# A nanobody against ribonuclease HII

Target, ribonuclease HII from Actinomycetota: MAPRVTPTLDVEQACWDSGESIICGLDEVGRGAWAGPATMAAVVPGRTFIEGVRDSKQLSPAARIRALESVKGWAVAIGIGHASPQECDELGMTAALRVAGLRALAEVEAQGFIPDRILLDGSHDFLRLGSRVTTIVKGDTTSLSIAAASVVAKVTRDAIMTAEAENFPPYGFEGNKGYAAPVHQMALAGYGPTTIHRRSWSFMDDIPWRDLLPPPGRLL

Starting nanobody, numbered sequentially rather than by an antibody scheme: QVQLQESGGGLVQPGGSLRLSCTASESISKFYSMGWYRQISGKERELVARIFIVIDFEDYSDSVKGRFTITRDNTKNTVYLQMNSLKRGDTAVYYCNAKKLGFFPNDEIWGQGTQVTVSS

The two are predicted to dock like this:
Amino acid sequence: MAPRVTPTLDVEQACWDSGESIICGLDEVGRGAWAGPATMAAVVPGRTFIEGVRDSKQLSPAARIRALESVKGWAVAIGIGHASPQECDELGMTAALRVAGLRALAEVEAQGFIPDRILLDGSHDFLRLGSRVTTIVKGDTTSLSIAAASVVAKVTRDAIMTAEAENFPPYGFEGNKGYAAPVHQMALAGYGPTTIHRRSWSFMDDIPWRDLLPPPGRLL
Amino acid sequence: QVQLQESGGGLVQPGGSLRLSCTASESISKFYSMGWYRQISGKERELVARIFIVIDFEDYSDSVKGRFTITRDNTKNTVYLQMNSLKRGDTAVYYCNAKKLGFFPNDEIWGQGTQVTVSS
């Protein structure tokens, strides 16, 4: 069992101590999904520690909702951005995440907060916003603002996919959230991809509908 | 197709108050977000206040924080904007905006706009 690592404000505090006043944590959900958006959330943290917020993948659904309530009362600003399945196909995943991230940041900026420092989960700066981006490997386990962003992104994207299950009942989106699962694979084989499926994944070449559907986008 | 009906605009003195209403033609519990944008003459449309219904979170532009309050009534499918301490710079056409929870990008819906005029 991996040790429980509770994210802190240590990285954020170092930024504040250096004179950077607006710090923003970013994280994504949906990168590997077969259907639905890629979602980015941006969180400008409060100055105090809050409990119960950690990487969204380490929280039960009930604990995730409680964490979201804590984040809403604590965060200075929250922004959310999406890239559509079509954008993922047309741009490729790295560029689609950049678009979603810039959309999330634009919502923070519309609230009056221009980030001095952006803390981005992972090792790759796909935002291309220069020196104000700091990437943090497994940042959702160390940075409280990144962990908060993971919770916001996860709850938001899960709600979207649950709503899409009403539009596309055979695919099991209420449970699988557009990711690979046996019921999802069976529905693709039986009914083909929907308008919210990402058509550029290579497995789409192996489903029985491939010759009857428009070719996928070329950018992956 | 979802329609948004706005009401409550008008003429008010500086320092006064108005309450805008926006009623959707279907349940707002299935919406991603609902809120208000405004277009000041000669400027681009800008966010005023929005509820992310999906996560029950409100955001406000900096220019209206502390003066405007957005609320909702799910039983009436209505969102309200209480505008207090109005300034001449708040004069604009106010547009209700909604996005349905199912999505992207064609799910955005706009009202027809209501004029708010702050003048002596």

Structures and outcomes alike are computed: a prediction, not an assay, decides each verdict.

## The CDR3 loop and the CDR2 tip

Step 1. G102R leaves the binder's predicted hold on the target far looser than in the starting design. The CDR3 glycine only grazes target E164, and with arginine no reliable pose emerges. The loop may need glycine's small size or flexibility. The change is dropped.

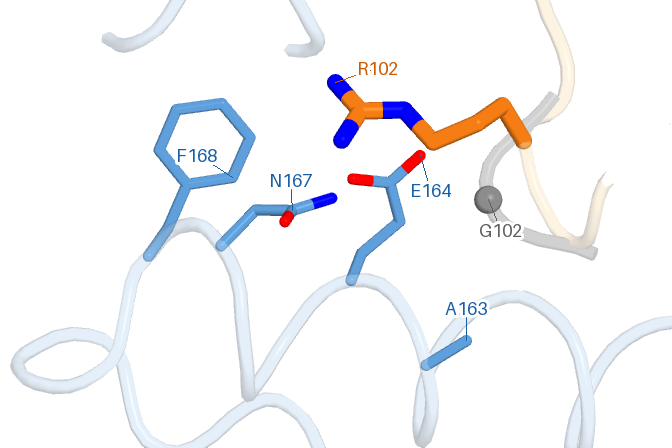
G102R overlaid on the earlier pose near target E164 and N167, with the old residue gray, the new orange and the target's blue. Only one of the repeated predictions is pictured each time, with dashes for its possible hydrogen bonds; a bond that most other predictions lack is treated as absent in the text.

Step 2. Following F57Y, predicted affinity increases greatly over the starting design. The CDR2 ring still rests against target K72 and I78, and the added hydroxyl hydrogen-bonds to the I78 backbone, probably anchoring an existing fit. Binder D62 also meets target G112. This becomes the working design.

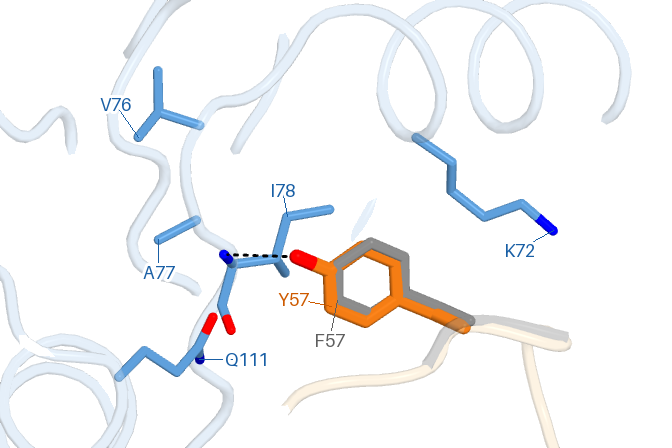
F57Y beside target K72, I78 and Q111.

Step 3. With I55T in place, the binder is predicted to fall far short of the working design. Isoleucine lies against target L68 while its backbone bonds to target K72; threonine yields no dependable pose. A smaller, polar side chain probably suits this greasy spot poorly. I55 stays.

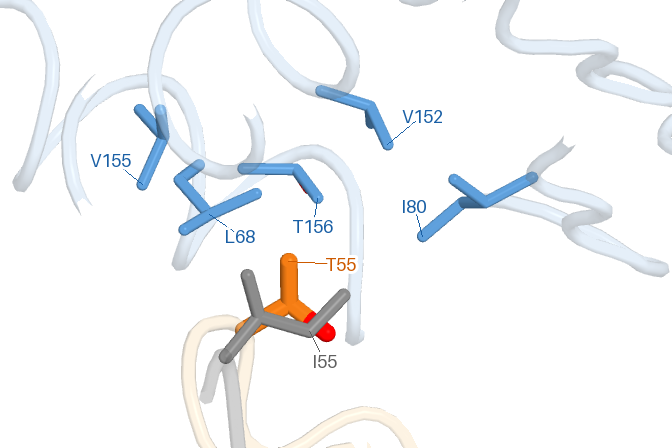
I55T among target L68, I80, V155 and T156.

## CDR2 and its neighboring loops

Step 4. Y32N, F52L and Y57D together leave the modelled hold far looser than the working design's. In CDR1, asparagine gives up tyrosine's hydrogen bond to target H82 and its packing on H82 and T156. Leucine loses contact with target E107, and aspartate keeps target K72 but loses I78. Removing three rings plausibly strips away packing surface, though their shares cannot be separated. None is kept.

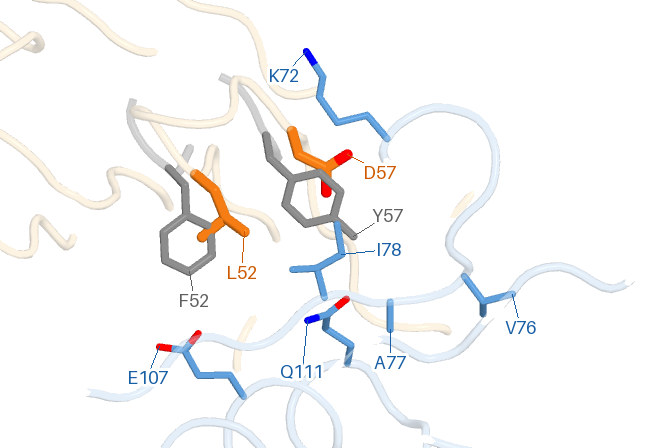
Y57D and F52L near target K72, I78 and E107.

Step 5. Computed affinity drops sharply below the working design's after R50I, D56G and Y57I. Binder position 50 loses its salt bridge to target E107, while glycine preserves the backbone bond to target K72. Binder I57 still packs but has no hydroxyl for the target I78 backbone. The pose shifts, and binder Y32 leaves target H82. No single cause is isolated, and all three are discarded.

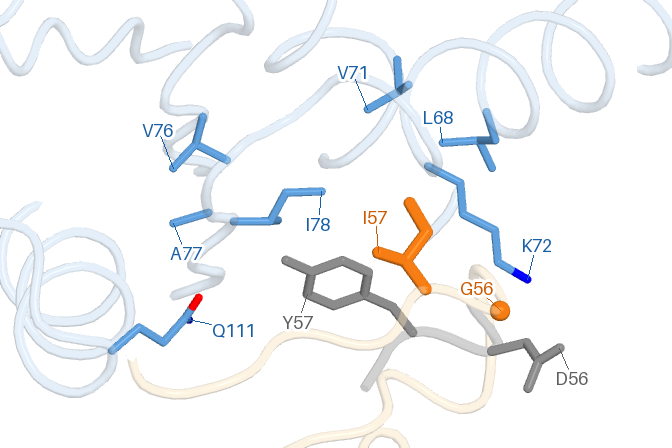
Y57I and D56G beside target V71, K72 and I78.

Step 6. With Y57R alone, the binder is expected to underperform the working design by a wide margin. Tyrosine's contacts with target K72 and I78 give way to an uncertain pose. A flexible, charged chain seems a poor substitute for the ring, so Y57 remains.

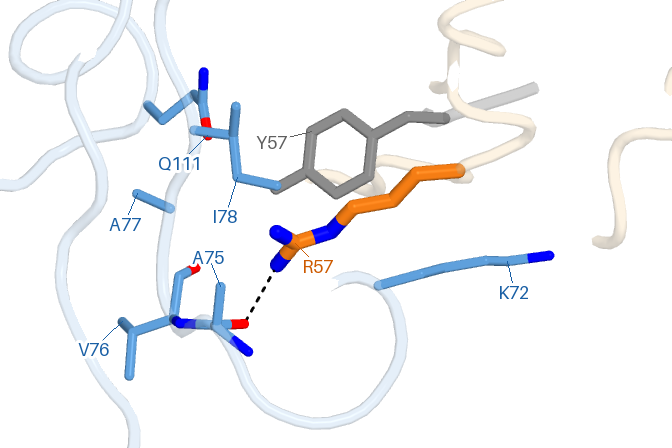
Y57R near target K72, V76 and I78.

Step 7. I55A, G102N and F103W make the predicted hold much looser than the working design's. The binder docks differently: position 55 trades target L68 and K72 for a backbone bond to target R98. Binder position 103 leaves target P85 and I196, and both new CDR3 residues merely skim target R103. Rearrangement obscures each change's role, and all are dropped.

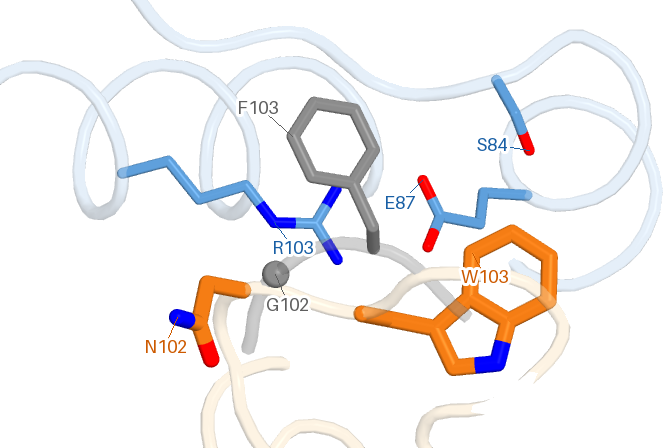
F103W and G102N near target S84, E87 and R103, with the old binder overlaid on the new pose.

## CDR3 and the CDR2 flanks

Step 8. Following F52I, K99R and F103Y, predicted affinity increases relative to the working design. Binder position 52 moves from target E107 to I80, plausibly a better partner for a hydrocarbon. Binder position 103 exchanges packing on target P85 and I196 for a bond from its backbone to target E164. Neither residue at binder position 99 makes lasting contact, while binder Y57 gains a hydrogen bond to target Q111. Credit belongs to the set, and all three carry forward.

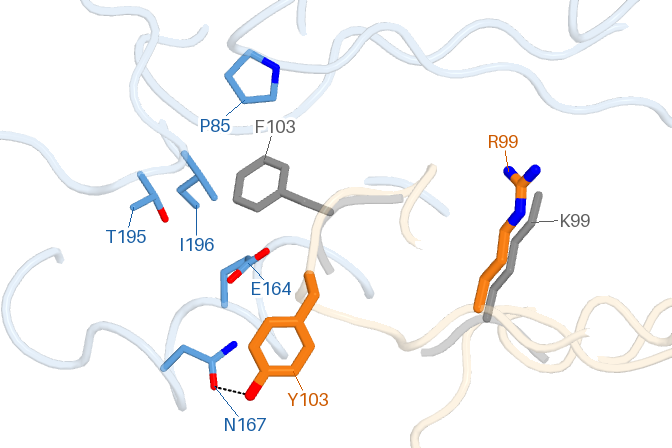
F103Y and K99R with target P85, E164 and I196.

Step 9. With P105Q in place, the binder is predicted to underperform the working design. Proline has no stable target contact, and glutamine just brushes target T195, so contacts do not explain the loss. Proline may help shape CDR3, and it stays.

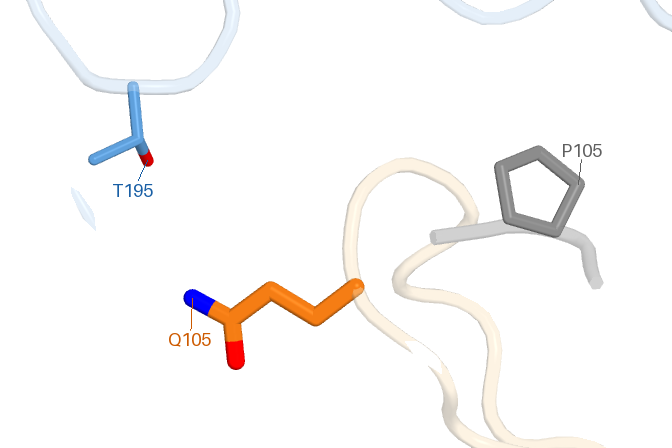
P105Q near target T195, with the old binder overlaid on the new pose.

Step 10. D56N leaves the modelled hold about as it is in the working design. Both residues bond to target K72 through their backbone, suggesting that the charge matters little. Binder F104 picks up target P37, S84 and P85 without evident benefit. D56 is retained.

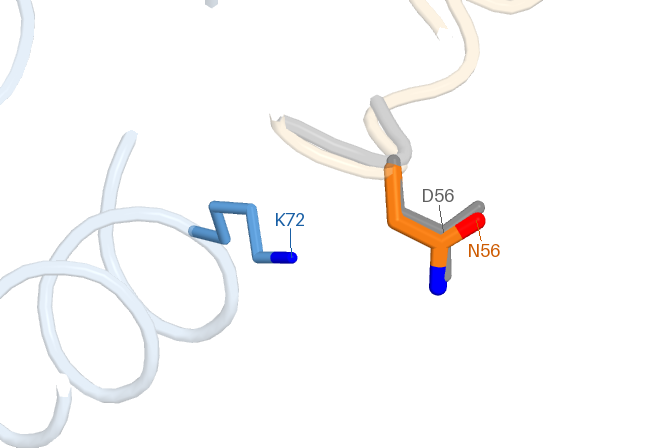
D56N beside target K72.

Step 11. Predicted affinity decreases steeply from the working design's following Y32D, Y103F and P105F. The new phenylalanines find packing, F103 against target S84, P85 and I196, and F105 against target R103. However, hydrogen bonds to target H82 and E164 disappear, along with those of binder Y57 and the salt bridge from binder K30 to target E166. The added packing apparently cannot compensate, and the set is rejected.

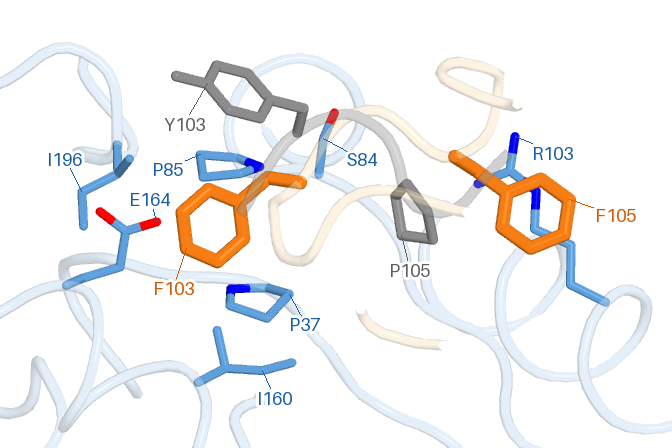
Y103F and P105F near target P85, R103 and I196, with the old binder overlaid on the new pose.

## Charged and nonpolar contacts of CDR2

Step 12. With R50Y, the binder is expected to trail the working design. Arginine forms a salt bridge with target E107, which tyrosine hardly reaches. Losing the charge pair is the likely cost, and R50 stays.

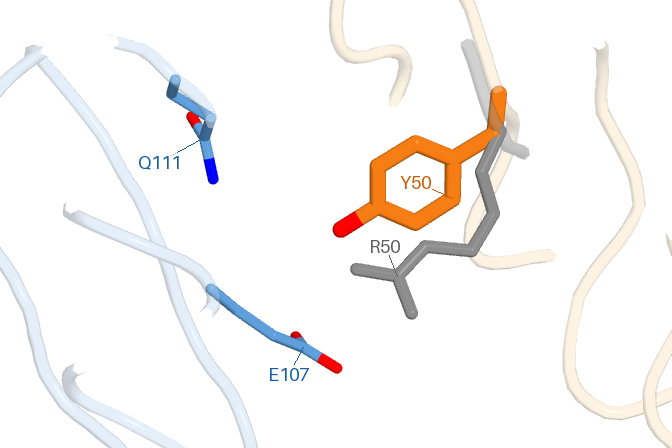
R50Y beside target E107 and Q111.

Step 13. I55S leaves the predicted hold far looser than the working design's. Isoleucine's contacts with target L68 and K72 give way to an unresolved pose. As with threonine, lost nonpolar bulk is a plausible cause. The change is dropped.

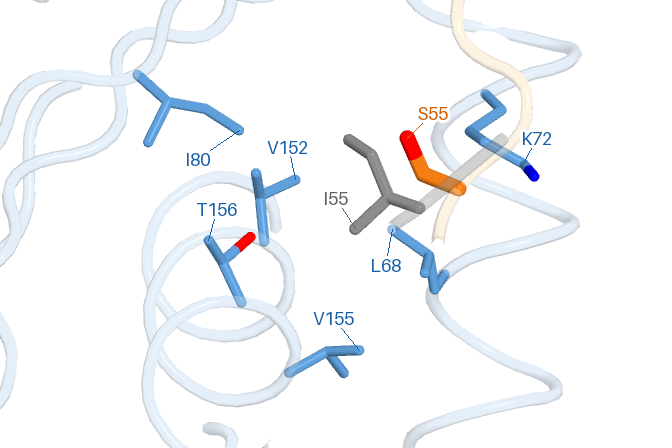
I55S overlaid on the earlier pose near target L68, K72 and V155.

Step 14. Following Y57R, now on the updated working design, computed affinity decreases greatly. Arginine contacts target I78 and hydrogen-bonds to the target backbone at K72, A75 and V76, while binder D56 gains a salt bridge to K72. These apparently cannot replace tyrosine's packing on K72 and its bonds to target I78 and Q111. Y57 stays.

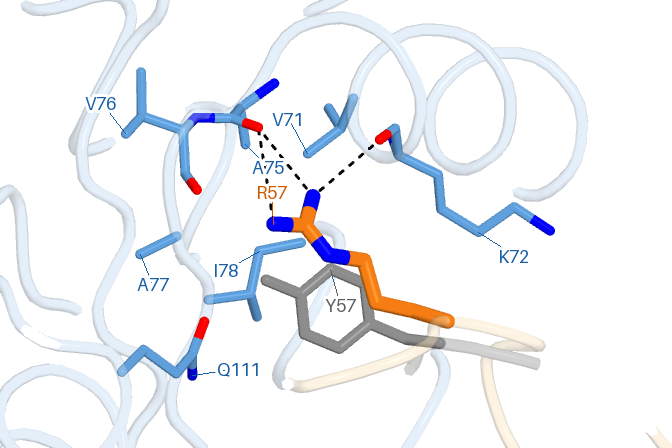
Y57R beside target K72, A75, V76 and I78.

Step 15. With I55R in place, the binder is predicted to lag far behind the working design. Isoleucine fits against target L68, whereas arginine gives no trustworthy pose. Size alone seems insufficient where a charge would sit among nonpolar side chains. I55 is retained.

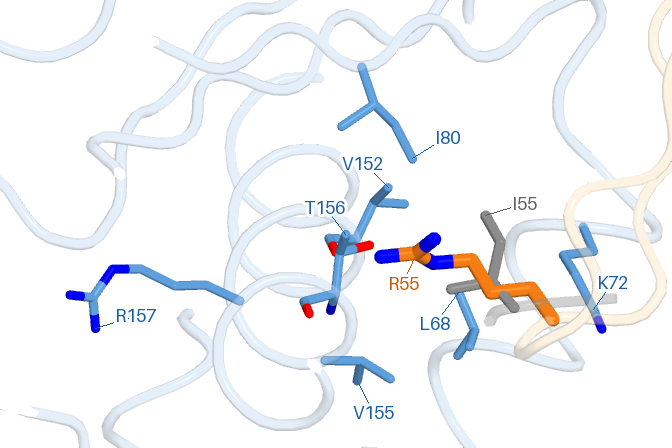
I55R overlaid on the earlier pose near target L68, I80 and V152.

## CDR3 along the target helix

Step 16. L101T leaves the predicted hold tighter than the working design's. Leucine lies against target A159, I160 and A163, while threonine only grazes I160 and E164. Binder Y103 gains packing on target H82 and I160, and binder I55 on target T156, although binder Y32 and I52 lose theirs on target T156 and I80, respectively. The smaller residue may let its neighbors settle better. L101T joins the working design.

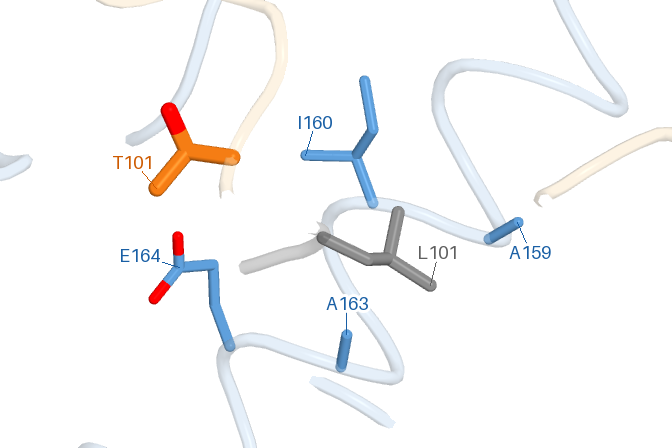
L101T beside target A159, I160, A163 and E164.

Step 17. Modelled affinity decreases from the working design's after I52A, Y103N and F104K. Alanine, like isoleucine, scarcely meets target I80. Asparagine loses tyrosine's broad packing and its hydrogen bond to target E164, and lysine abandons phenylalanine's contacts with target S84 and I196. The missing rings are a likely cause, though neither is isolated. None is kept.

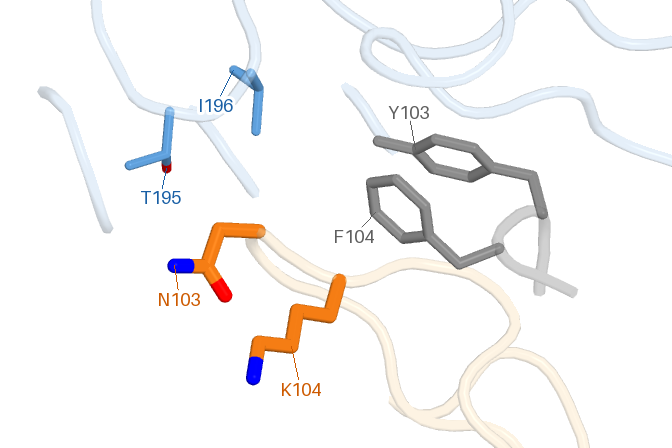
Y103N and F104K near target T195 and I196, with the old binder overlaid on the new pose.

## The whole interface

The best design comes from step 16 and carries F52I, F57Y, K99R, L101T and F103Y. It is predicted to bind far better than the start, with a confidently modelled interface.

Final sequence: QVQLQESGGGLVQPGGSLRLSCTASESISKFYSMGWYRQISGKERELVARIIIVIDYEDYSDSVKGRFTITRDNTKNTVYLQMNSLKRGDTAVYYCNARKTGYFPNDEIWGQGTQVTVSS

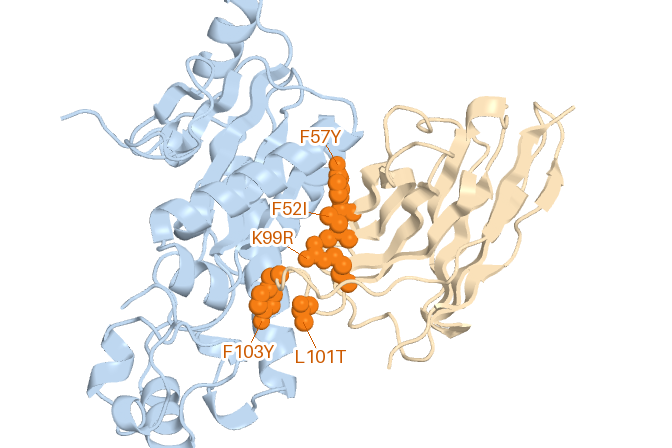
The final complex, with the target pale blue, the binder pale orange and side chains that differ from the start as orange spheres.

In CDR2, the predictions favor nonpolar isoleucine at binder position 55 against target L68 and T156, tyrosine at 57 to combine ring packing with hydrogen bonds to target I78 and Q111, and positive arginine at 50 opposite target E107. Binder position 56 works through its backbone and tolerates asparagine.

In CDR3, they favor threonine over leucine at 101, glycine at 102 and proline at 105. Support for the binder's other rings comes only from combined changes: Y32 at target H82, Y103 spanning target P85, I160 and E164, and F104 against target S84 and I196. Binder K30 pairs with target E166 but is untested.

The predictions argue against polar or charged residues at binder position 55, arginine at 57 or 102, and swapping interface rings for small polar side chains. New contacts alone are a poor guide, since several variants gain them and still fare worse.